Client: The target is a PqqD family protein from Bacteroidota: MAKFIRKNETISGQLNDDLVMVDIEKGSYFSLNSVATRIWELLENPLSPESLYDALLAEYDVTPEQCRTEVNEYLEKMKELGLIQVVV

The starting minibinder is: MEVLLEQIGKDLFMVFIKDGKIILALPASIFSEEDIKEILSNPEKQKEVAEKFEKNHYVLSNPKFQ

The predicted pose of the binder on its target:
């Protein structure tokens, strides 16, 4: 079963509700909103997308359909940016 | 443009302020102490750093729920 995990190649700091992250090697600067930050925290350990949906549905007032759509967009973008990876 | 070190929560940031707004907040730990001193004392270096990181800034605005 495919799972996602965050990479530990950034230096980060909490700026109010947002997480700021820097990839020194690439010179990239990332800002994550509060929900994006929560997902980043959850991905400290490998999680399947389904487990991620369940955690967020318990924590936020969101429909299952919106959760899947927006979380999948987040995961795809974070893969593109090289911030998360797939593990089996 | 103003640049200062600011403790925000448990983290120390180099904060860039323009027109009363924070335009950039970099974790101070990405810089050496010597670089911090140079940046804080040199407006041209401040501009250089700000332009570098604003150019490669990625905003993750999804998910939008609360």
């Amino acid at each position: 079963m495919a799972k996602f995990i965050r990479k530990n190649e950034t230096i980060s700091g909490q700026l109010n509700d947002d997480l700021v992250m820097v990839d020194i090697e690439k010179g990239s600067y990332f800002s994550l909103n509060s929900v994006a930050t929560r997902i980043w925290e959850l991905l400290e350990n490998p999680l399947s997308p389904e487990s991620l949906y369940d955690a967020l549905l318990a924590e936020y007032d969101v429909t299952p359909e919106q959760c899947r759509t927006e979380v999948n967009e987040y995961l795809e973008k974070m893969k593109e940016l090289g911030l998360i990876q797939v593990v089996v | 443009m103003e640049v200062l070190l600011e403790q925000i929560g448990k983290d120390l940031f180099m904060v860039f302020i323009k027109d009363g707004k924070i335009i950039l907040a970099l974790p101070a730990s990405i810089f050496s102490e010597e670089d911090i001193k140079e940046i804080l004392s040199n407006p041209e270096k401040q501009k250089e750093v700000a332009e570098k990181f604003e150019k490669n800034h990625y905003v993750l605005s999804n998910p939008k729920f609360q």

Consultant: All structures and outcomes here are computed predictions, not measurements.

Client: Does the binder bind the target better with Y58H+Q66R?

Consultant: No, predicted binding is about the same, so the starting design remains the current lead. Histidine keeps the backbone hydrogen bonds to target Y29 and S31 and the packing against F30 and L81. Binder residue 66 only grazes the target either way.

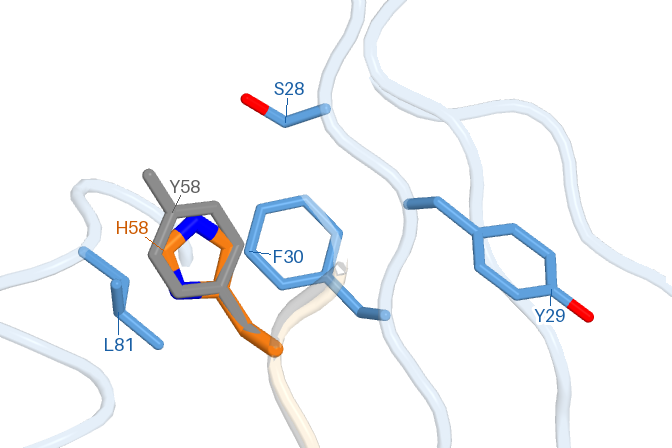
Y58H beside target Y29, F30 and L81, with the old side chain gray, the new one orange and target residues blue. In every panel, a dashed line is a polar contact in that particular model; a bond that most other predictions lack is treated as absent in the text.

Client: Would L24F+P27Y strengthen the binder's grip?

Consultant: No, the predicted grip is far weaker, with no reliable bound arrangement. Binder L24 normally rests on target Y29, and P27 on target S12 and V20. Larger rings may not fit, but either mutation could be responsible.

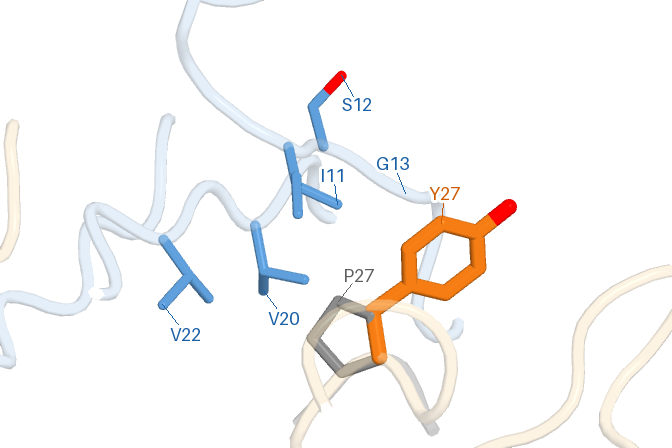
P27Y near target S12, V20 and V22.

Client: For F53Y, which way does binding move?

Consultant: Upward: predicted binding improves, making this the current lead. Both rings reach from the binder's second helix to target V22, G27 and Y29. The added hydroxyl may suit a partly exposed site, though no new contact explains the gain.

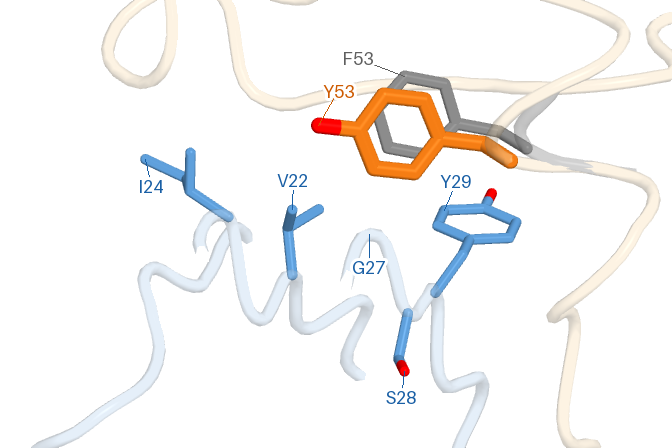
F53Y beside target V22, G27 and Y29.

Client: Is binding better with S61N?

Consultant: No, it is modelled as about the same, and serine stays. This loop position bonds to target N33 through its backbone, which either residue can supply.

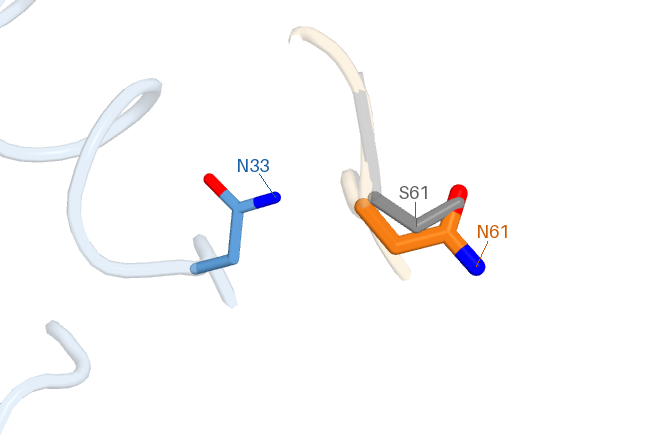
S61N beside target N33.

Client: Would I8V+I30W tighten the grip?

Consultant: No, predicted binding falls sharply, and the binder's placement becomes uncertain. In the current lead, I8 touches target L15, while loop residue I30 meets target I11, V22 and I24. Valine may fall short, or tryptophan may crowd that hydrophobic patch.

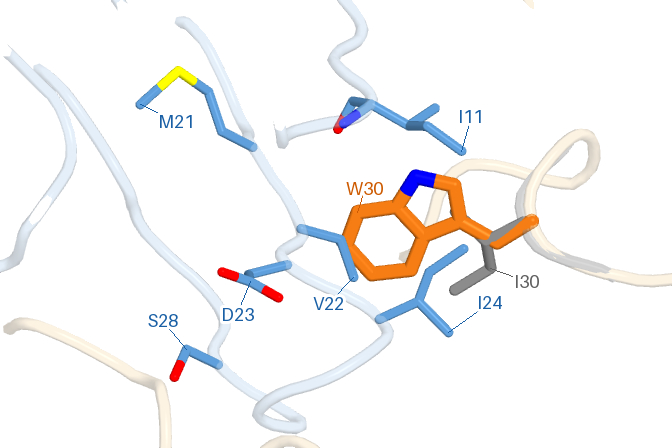
I30W overlaid on the earlier pose, near target I11, V22 and I24.

Client: What direction does binding take with V59K+F65A?

Consultant: Downward, in the prediction. Binder position 59 hardly engages the target either way. Alanine gives up the ring's contacts with target V35, Y60, V62, E70 and V71, and the loop loses hydrogen bonds to target N33 and E73. That implicates F65A without isolating it.

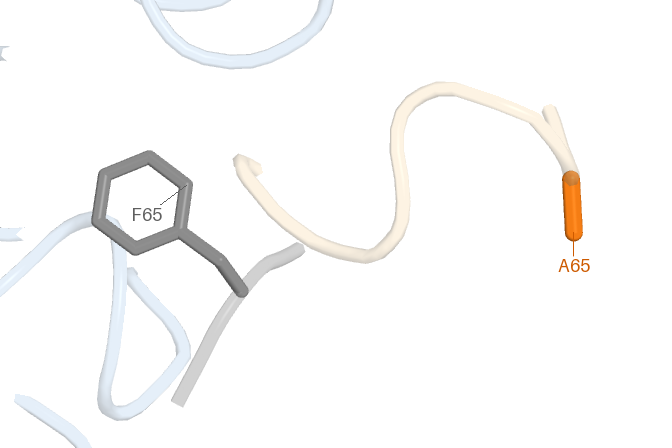
F65A, with the old binder overlaid on the new pose and no target residue close enough to draw.

Client: Does D11A make a better binder?

Consultant: No, it is predicted to be far worse, without a dependable pose. Binder D11, on the second strand, lies against target G13 and hydrogen-bonds to the Q14 backbone. Alanine has no carboxylate to accept that bond, which probably removes an anchor.

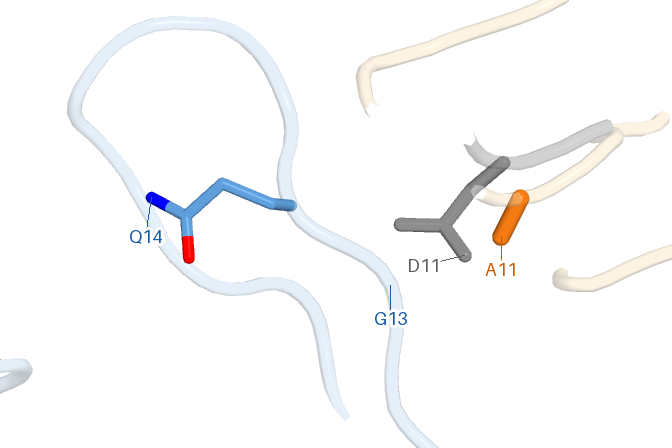
D11A overlaid on the earlier pose, beside target G13 and Q14.

Client: Would A25Q+S61N strengthen the hold?

Consultant: Yes, predicted binding strengthens, and both mutations enter the current lead. Binder residue 25 still touches target L15 and bonds through its backbone to Y29, while binder N61 keeps the bond to target N33. Binder F65 trades target V71 for L56. Since S61N alone changed little, glutamine probably drives the gain, perhaps by covering target L15 better.

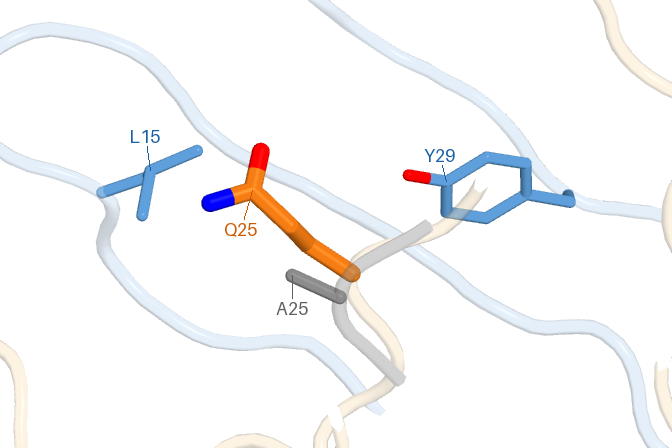
A25Q beside target L15 and Y29.

Client: For L24F+P63Y, how does binding shift?

Consultant: Steeply downward, as modelled. Binder F24 still meets target Y29. Binder P63 nestles among target V35, A36, I39, E70 and Y74, whereas tyrosine lies against E73, and neighbouring binder residues lose backbone bonds. The pocket seems to prefer compact proline, although L24F may contribute.

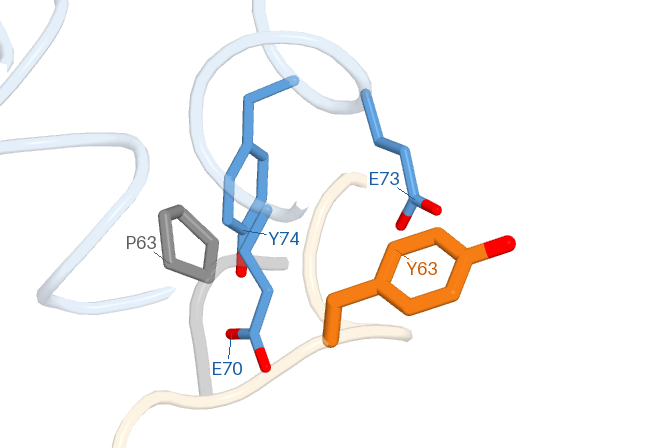
P63Y near target E70, E73 and Y74, with the old binder overlaid on the new pose.

Client: Does the binder do better with N56F?

Consultant: No, predicted binding is far worse. Packing on target S28 and backbone pairing with Y29 persist, and some contacts even appear elsewhere, so the contacts do not explain the drop.

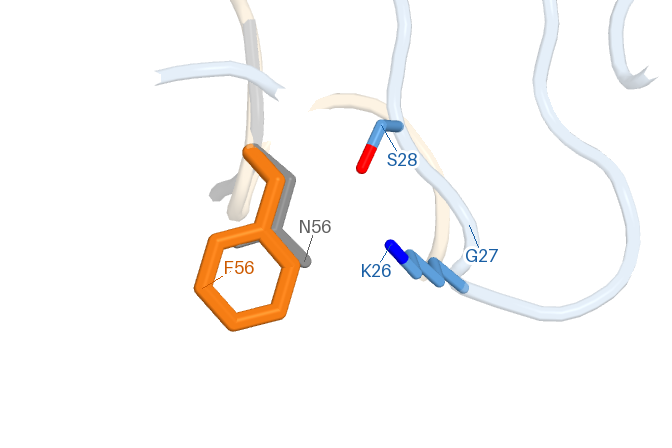
N56F near target K26, G27 and S28.

Client: Would H57I firm up the grip?

Consultant: Yes, it strengthens predicted binding and joins the current lead. Isoleucine keeps the contact with target Y29 but forfeits the hydrogen bond to S31. Elsewhere, contacts shift: binder K52 gains a bond to the target I24 backbone, and binder N62 loses its bond to target E73. A hydrophobic, beta-branched residue plausibly suits this strand position beside an aromatic ring.

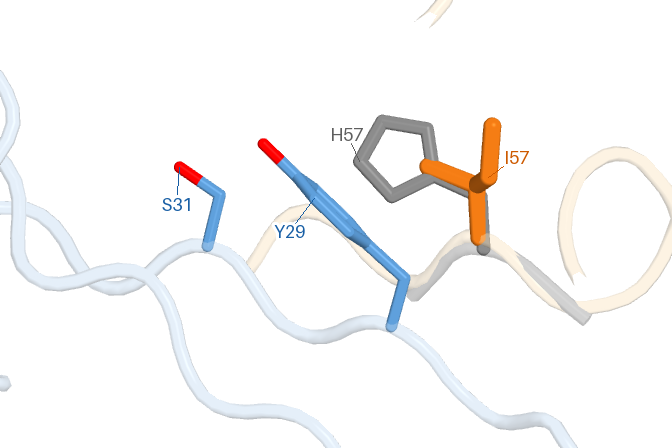
H57I beside target Y29 and S31.

Client: Which way does F65I move binding?

Consultant: Downward, by a large predicted margin. Isoleucine still touches target V35, Y60, V62 and E70 but misses L56 and V71, and binder N61 and P63 lose their bonds to target N33. Hydrophobicity alone seems insufficient without the ring's reach.

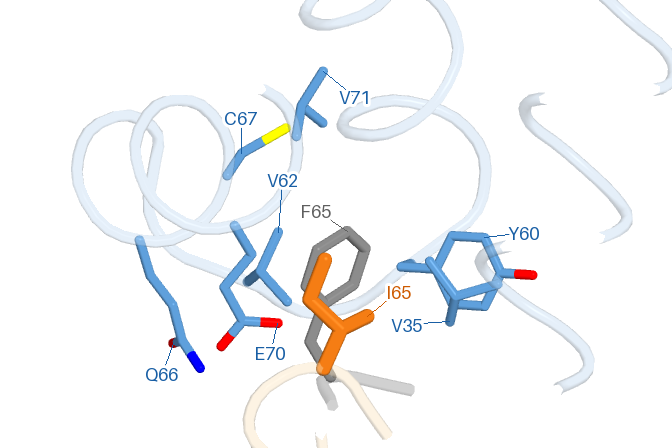
F65I among target V35, Y60, V62, E70 and V71.

Client: Is the target bound better with Q25A?

Consultant: No, predicted binding is worse. The backbone bond to target Y29 survives, but contact with L15 goes. Alanine does reach that leucine in an earlier design, so glutamine may simply make the contact more dependable.

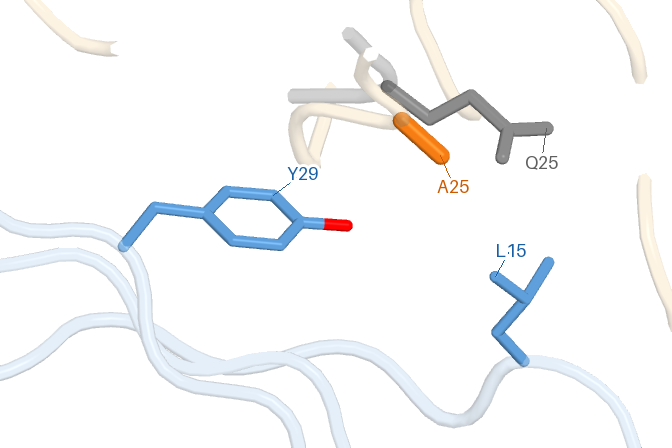
Q25A beside target L15 and Y29.

Client: Would Y53F strengthen binding?

Consultant: No, it greatly weakens the modelled grip. Phenylalanine retains target V22 and G27 and adds S28. Both directions of this swap favor the hydroxyl, for reasons the contacts leave open.

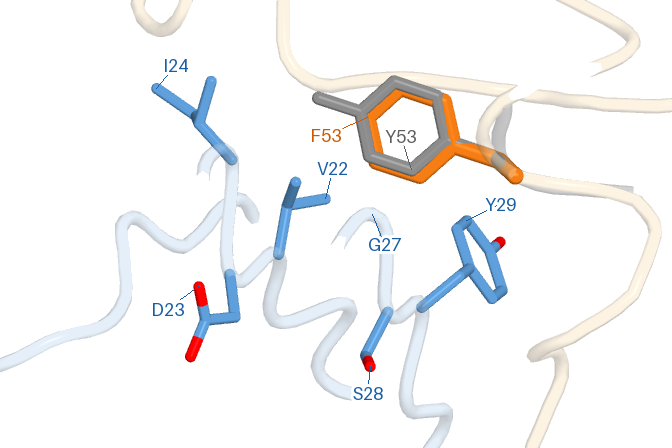
Y53F near target V22, G27 and S28.

Client: For K52S, what is the direction of any change?

Consultant: Sharply downward in predicted binding, with no trustworthy placement. Binder K52 extends from the second helix to bond with the target I24 backbone and lie against G27. Serine is probably too short to do either.

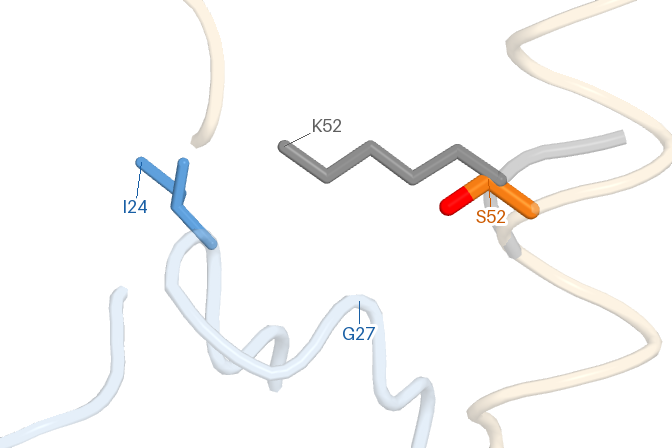
K52S overlaid on the earlier pose, near target I24 and G27.

Client: Does F13Y+N61K improve binding?

Consultant: No, the prediction is far worse and the pose unresolved. Binder F13 covers target G13, Q14, L15 and V20, where burying a hydroxyl could be costly. Lysine might instead disturb the binder loop beside target N33; the effects cannot be separated.

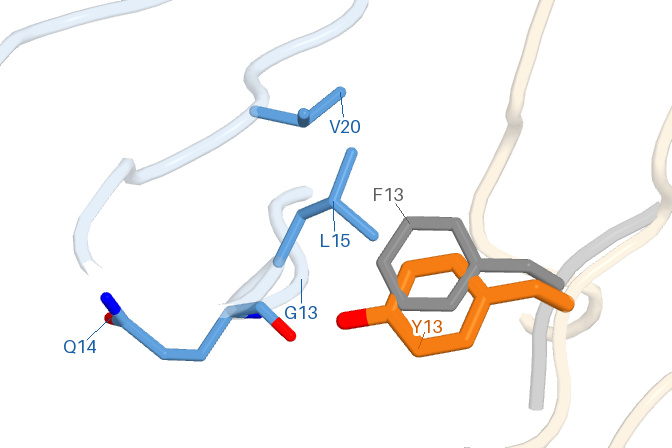
F13Y overlaid on the earlier pose, beside target G13, Q14, L15 and V20.

Client: Would I30G+N61T give a stronger hold?

Consultant: No, the expected hold is weaker. Glycine leaves target V22 and only brushes I11 and I24, although binder F31 picks up target I24. Threonine preserves the backbone bond to target N33, so lost hydrophobic packing is the likelier cause.

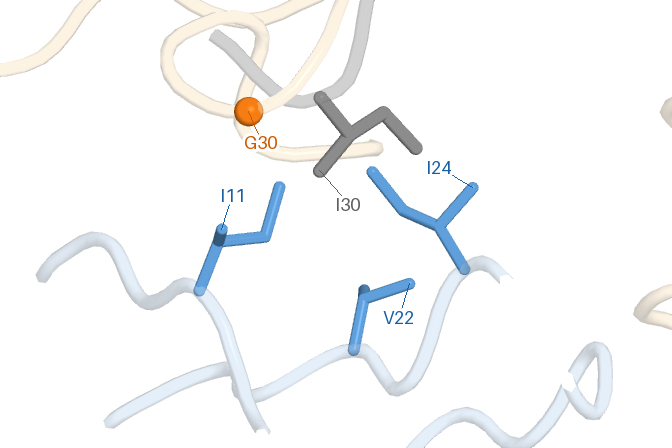
I30G near target I11, V22 and I24.

Client: Does K64R move binding up or down?

Consultant: Neither, according to the prediction, so lysine stays. Arginine keeps the backbone bond to target E70 and adds one to target Q66, without evident benefit.

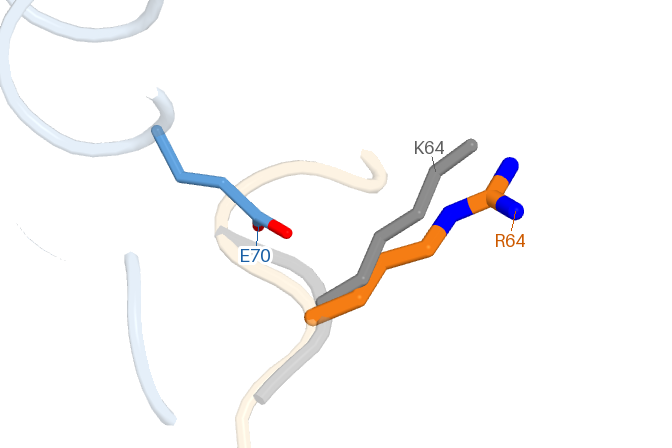
K64R beside target E70.

Client: Which design comes out best overall?

Consultant: The one carrying A25Q+F53Y+H57I+S61N, predicted to bind far better than the start, with a confidently modelled interface: MEVLLEQIGKDLFMVFIKDGKIILQLPASIFSEEDIKEILSNPEKQKEVAEKYEKNIYVLNNPKFQ

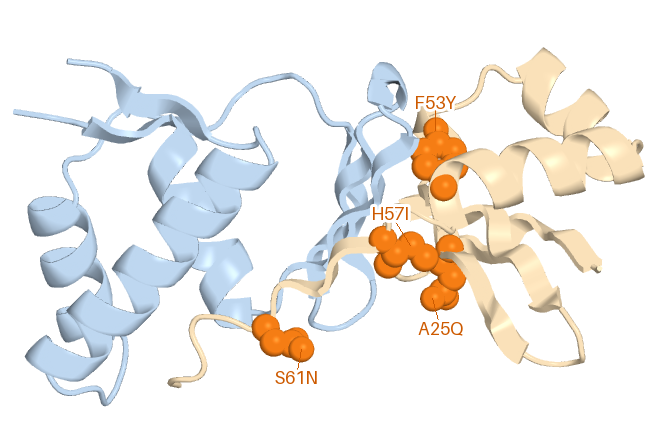
The final complex, with the target pale blue, the binder pale orange and the side chains of A25Q+F53Y+H57I+S61N as orange spheres.

Client: What does this target want from a binder?

Consultant: The predictions favor backbone pairing of binder N56, Y58 and L60 with target Y29, S31 and N33, with isoleucine at binder position 57. The following loop does best with compact P63 and aromatic F65 against the target's helices.

Across the target's strands, they favor the binder's hydrophobic F13 and I30, glutamine at 25 and tyrosine at 53, with binder D11 and K52 reaching target backbone groups. Binder positions 58, 61, 64 and 66 tolerate at least some polar substitutions.

They argue against shortening binder D11, Q25, K52 or F65, removing the Y53 hydroxyl, or placing phenylalanine at 56. Large aromatics at 27, 30 and 63, tyrosine at 13 and glycine at 30 also look risky, though that evidence comes only from paired mutations.